Target, a HIT family protein from a Gammaproteobacteria bacterium: MVSESIFYSFKKFYENEFFFALRDGYPVTPLHTLIVPQRHIISYFELNPVEHQNLFPFLERQKNKILSEDPSVTAFNIGINDGPDAGRSVHHLHIHLIPRRPGDIENPQGGVRGVIPSKQKYTKKDLKK

Starting nanobody (VHH), numbered sequentially along the chain: QVQLQESGGGLVQAGGSLRLSCTTSGFTSSIKLLSWFRQAPGEEREFVGAILVSFGLTDYADSVKGRFTISRDNAKNTFYLQMNSLKTEDTAVYYCAASTSVKGDIDKAEIYDYWGQGTQVTVSS

All structures and binding effects described here are computed, not measured.

## Variant 1: L52W and F55S

Under L52W and F55S, both in CDR2, the interface is predicted to become weaker than in the starting design, which remains the reference. Binder L52 sits against target I6, F7, F10 and V90. Binder F55 meets target F7, L34, V90 and H94, and forms backbone hydrogen bonds with target G25 and Y26.

The variant cannot be placed reliably. Tryptophan may crowd the first site and serine may underfill the second, but their effects are not separated.

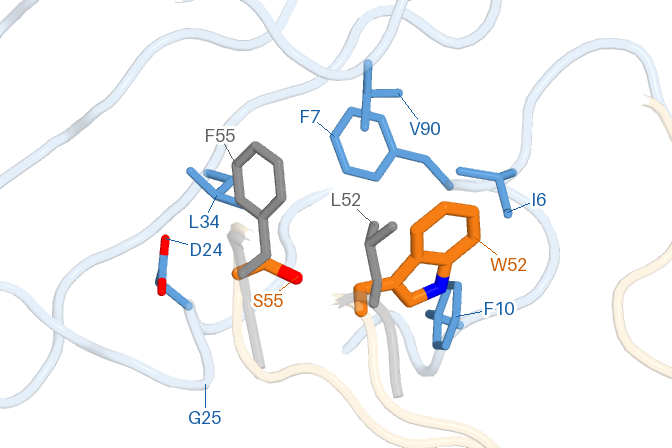
L52W and F55S laid onto the reference pose, with old side chains gray, new ones orange, and target residues including I6, F7, F10, L34 and V90 blue. Here and below, any dashes link polar atoms that lie close in one sampled model; the discussion ignores those that don't recur across predictions.

## Variant 2: L57P

As far as predicted binding goes, L57P in CDR2 is detrimental and is dropped. The leucine covers a hydrophobic patch formed by target F7, F10 and L22. With proline, the binding mode is uncertain. Its short ring probably covers less of the patch and may distort the binder's backbone.

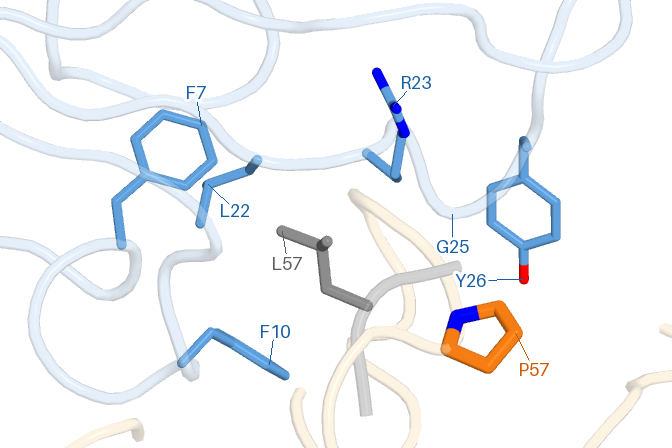
L57P with target F7, F10 and L22.

## Variant 3: K103L

The binder bearing K103L in CDR3 is predicted to stick to the target far better than the reference. The lysine has no stable contact, and the leucine only grazes target S3, E4, S5, I6 and H40.

The clearer gains are next door: binder V102 and G104 form backbone-to-backbone hydrogen bonds with target I6 and E4, respectively. Leucine may help the loop settle along this stretch, apparently outweighing a new approach between the negative charges of binder D105 and target E4. This variant becomes the reference.

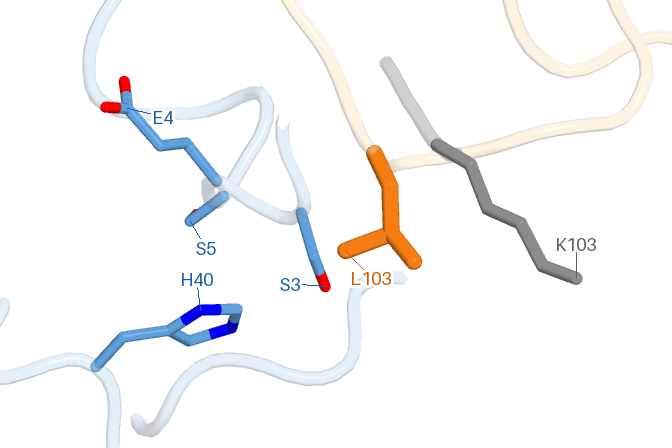
K103L with target S3, E4, S5 and H40.

## Variant 4: I106P

After I106P in CDR3, computed affinity is greatly reduced, and the reference stands. The isoleucine rests against target I6, S9 and F10, and its backbone hydrogen-bonds to S9. The variant yields no trustworthy complex. Proline lacks an amide hydrogen and restricts the backbone, so it may break that bond or bend the loop away.

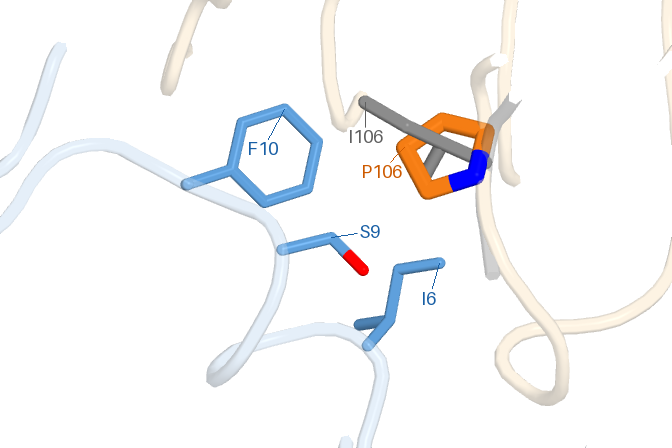
I106P with target I6, S9 and F10.

## Variant 5: D59I and E110F

Should the binder carry D59I in CDR2 and E110F in CDR3, its affinity is expected to fall sharply. Binder D59 contacts target F10, and the isoleucine reaches both S9 and F10. Binder position 110 has no persistent contact with either side chain.

Meanwhile, the backbone of binder I106 loses its hydrogen bond to target S9. This may contribute to the drop, although neither replacement can be blamed individually. Neither is kept.

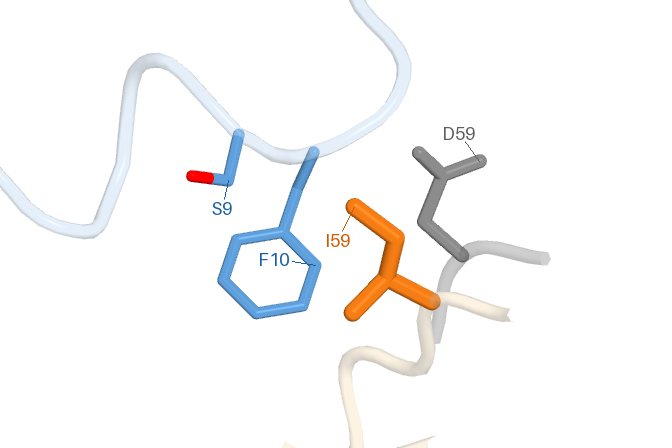
D59I with target S9 and F10.

## Variant 6: L57K

Under L57K, the modelled interface becomes much weaker, so leucine stays. In the current reference it lies against target F7 and F10. The lysine variant has no dependable placement, but burying a charge against these aromatic rings is a plausible cost.

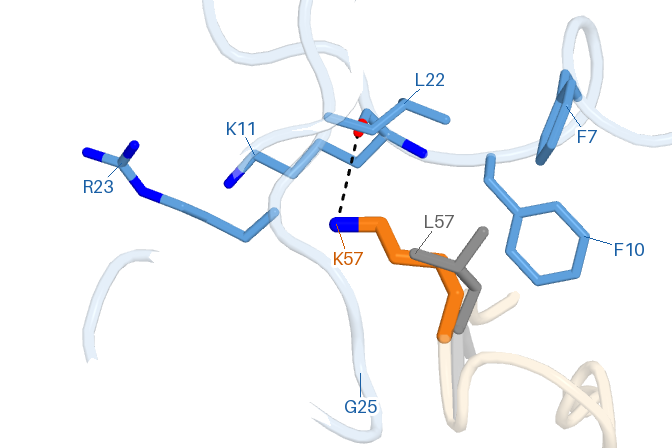
L57K with target F7, F10, K11, L22 and R23.

## Variant 7: S54A and I111D

For predicted binding, S54A in CDR2 together with I111D in CDR3 is strongly detrimental, and both are discarded. Binder S54 brushes target Y26 and S89, while binder I111 just reaches target I6.

These light contacts do not explain so large a loss, and the variant's own contacts are uncertain. Aspartate might be poorly tolerated near the nonpolar target I6, or might unsettle CDR3.

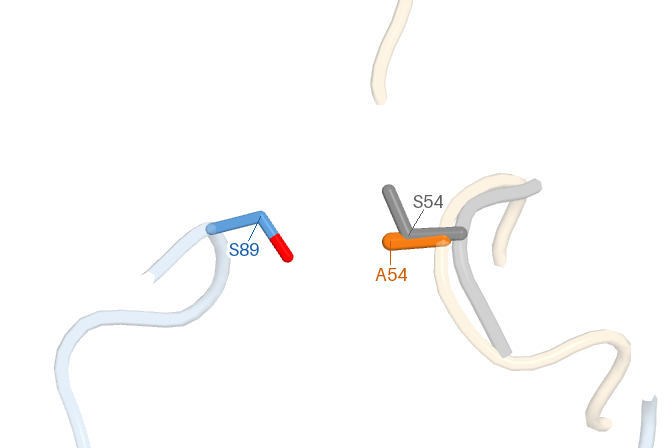
S54A with target S89.

## Variant 8: L103G and I111D

The binder bearing L103G and I111D is predicted to hold the target far less well than the reference, which is retained. Binder L103 skims target S3 through I6 and H40, and binder I111 lies at the edge of target I6. No reliable bound arrangement emerges for the variant.

Glycine may loosen the loop. I111D is now common to two large losses, which makes it suspect, but it is not tested alone.

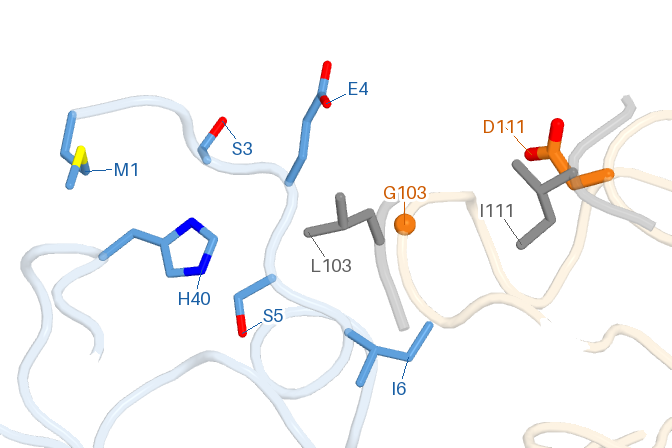
L103G and I111D with target S3, E4, S5, I6 and H40.

## Variant 9: V102S and I106A

After V102S and I106A in CDR3, predicted affinity is improved. Binder S102 keeps the valine's backbone bond with target I6 and its contact with V90, and adds a hydrogen bond to the backbone of target H91. Binder A106 gives up the isoleucine's packing against target I6, S9 and F10 but preserves the backbone bond to S9.

Elsewhere, binder K32 in CDR1 gains a hydrogen bond to the backbone of target S89, and binder L52 regains contact with target V90. These gains may outweigh the lost packing. Both replacements pass into the reference.

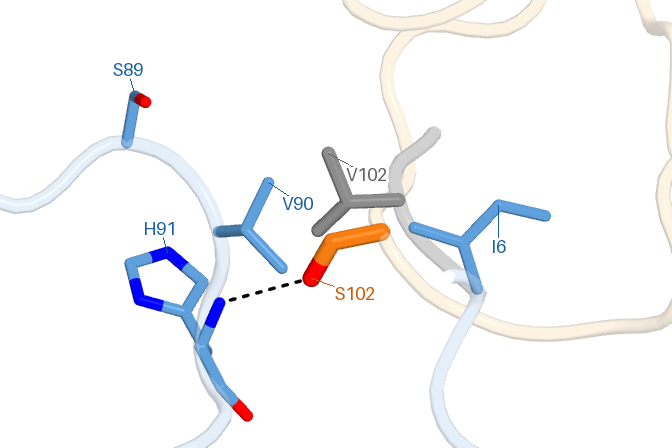
V102S with target I6, S89, V90 and H91.

## Variant 10: S102D and D105S

Should the binder carry S102D and D105S, its computed affinity rises. Binder D102 retains the serine's interactions, adds packing against target I6 and H91, and forms a further hydrogen bond to H91. A carboxylate is a natural hydrogen-bond acceptor for histidine.

Binder position 105 stays in light contact with target I6 and S9, and as serine also brushes E4. Removing a negative charge near that glutamate may help. The pair is carried forward as the new reference.

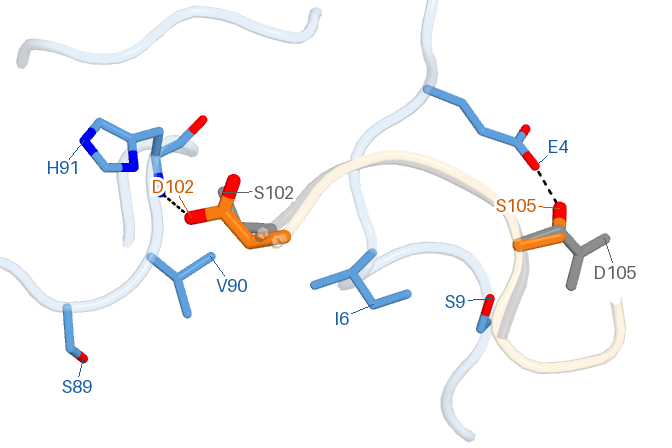
S102D and D105S with target E4, I6, S9, V90 and H91.

## Variant 11: L57Y

Under L57Y, the interface is expected to weaken. The tyrosine keeps the leucine's contacts with target F10 and L22 and reaches R23, D24 and L34, but leaves F7. Binder F55 also loses its backbone bond with target G25. The larger ring seems to shift CDR2 out of its closest fit, and the reference keeps leucine.

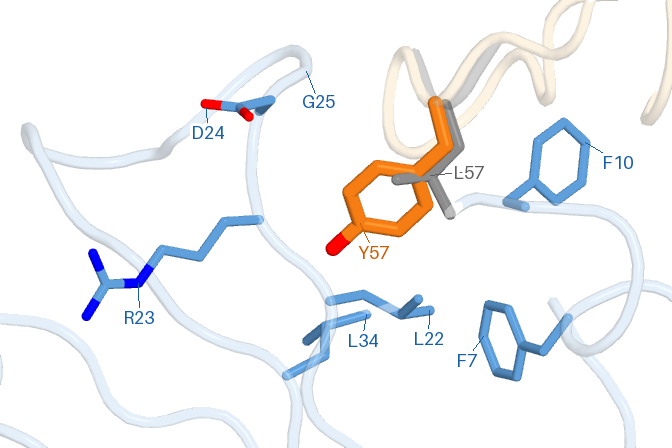
L57Y with target F7, F10, L22, R23, D24 and L34.

## Variant 12: F55G and A106I

As far as modelled binding goes, F55G with A106I is highly detrimental. Binder G55 still forms backbone bonds with target G25 and Y26, but the ring's contacts with target F7, L34, V90 and H94 disappear. Binder I106 recovers its packing against target I6, S9 and F10 and keeps the bond to S9.

Since earlier references accommodate that isoleucine, the missing ring is the likelier cause. Neither replacement is adopted.

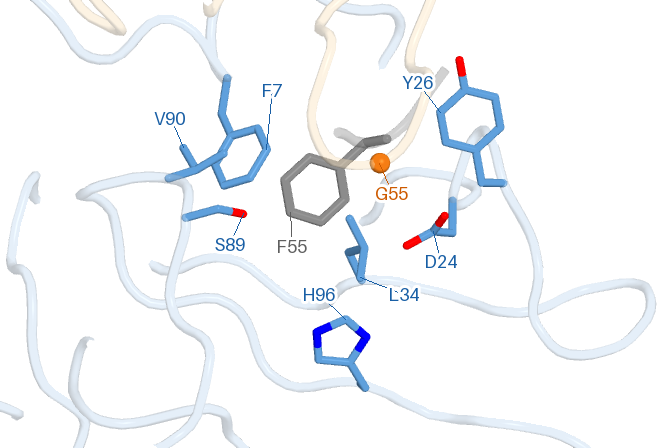
F55G with target F7, Y26, L34 and V90.

## Variant 13: G104Y

The binder bearing G104Y in CDR3 is predicted to stick less well than the reference, so glycine stays. The tyrosine preserves the backbone bond with target E4 and adds contacts with target M1, V2 and S3. Binder L103 gains hydrogen bonds to target S3 and E4, as does binder S105 to target S9, while binder L57 loses touch with target L22.

The contacts, mostly gains, do not readily explain the result. The loop may prefer a conformation that glycine adopts more easily.

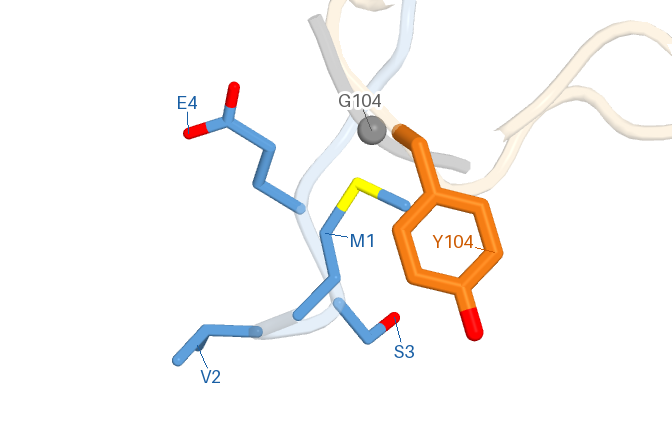
G104Y with target M1, V2, S3 and E4.

## Variant 14: L57I and L103K

After L57I and L103K, computed affinity is reduced, and the reference is unchanged. Binder I57 keeps target F10 and L22 but loses F7. Binder K103 lies against target H40 instead of S3. Binder L33 gains contact with target F10, while binder D102 loses its packing against target I6.

The loss agrees with the preference for leucine at 103 in variant 3, though the differently branched isoleucine may also contribute.

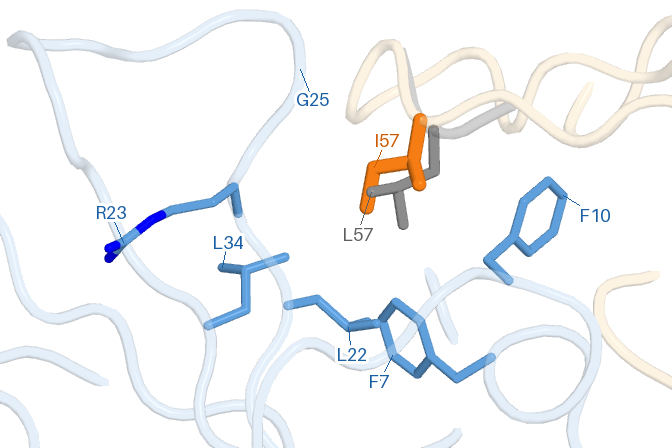
L57I with target F7, F10 and L22.

## Variant 15: D102V

Should the binder carry D102V, its affinity is predicted to fall. Valine maintains the backbone bond with target I6 and the packing against I6 and V90, but loses the aspartate's interactions with target H91. The bond from binder K32 to target S89 also disappears.

This single replacement isolates the advantage of aspartate over valine, probably reflecting the hydrogen bonds around target H91. Aspartate is retained.

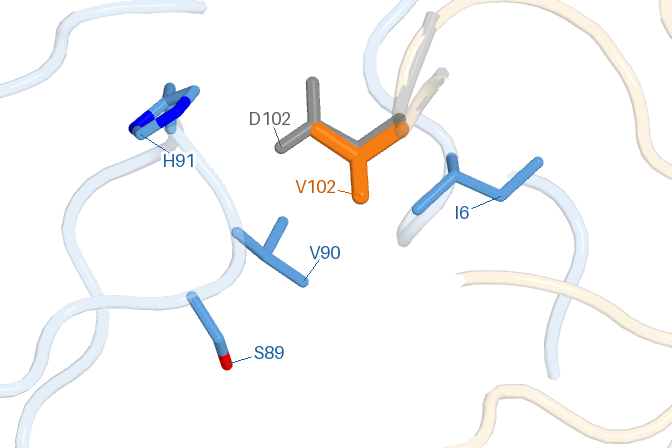
D102V with target I6, S89, V90 and H91.

## Final design

The best design is variant 10, which differs from the start by V102D, K103L, D105S and I106A. It is predicted to bind far better than the start, and its interface is modelled with confidence.

Final sequence: QVQLQESGGGLVQAGGSLRLSCTTSGFTSSIKLLSWFRQAPGEEREFVGAILVSFGLTDYADSVKGRFTISRDNAKNTFYLQMNSLKTEDTAVYYCAASTSDLGSADKAEIYDYWGQGTQVTVSS

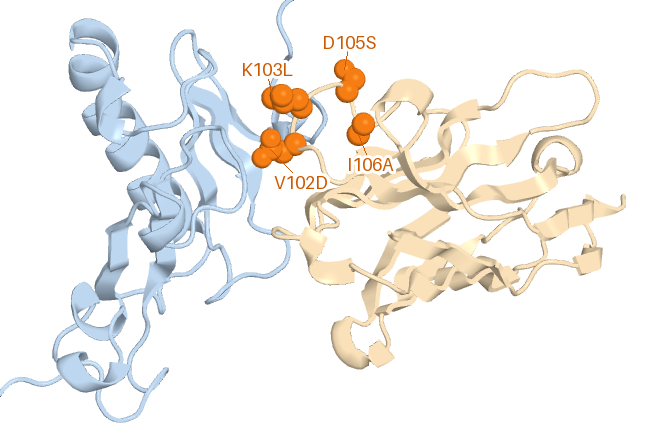
The whole final complex, with the target pale blue, the binder pale orange, and side chains that differ from the start as orange spheres.

## What this target wants

The predictions favor hydrophobic side chains over target I6, F7, F10, L22, L34 and V90, supplied by binder L33, L52, F55 and L57. The aromatic ring at 55 appears important. At 57, leucine outperforms proline, lysine and tyrosine.

They also favor a CDR3 whose backbone hydrogen-bonds to the target, with binder positions 102, 104 and 106 meeting target I6, E4 and S9, respectively. Aspartate at 102 engages target H91, and binder K32 bonds to nearby target S89. Leucine is preferred at 103 and glycine at 104. Serine at 105 and alanine at 106 fit, although their support comes only from paired replacements.

The predictions argue against proline at binder positions 57 and 106, lysine at 57 and 103, and tyrosine at 57 and 104, even where it touches more of the target. With less certainty, since each appears only in pairs, they also disfavor shrinking binder F55, enlarging L52, placing aspartate at 111, and making D59 and E110 hydrophobic together.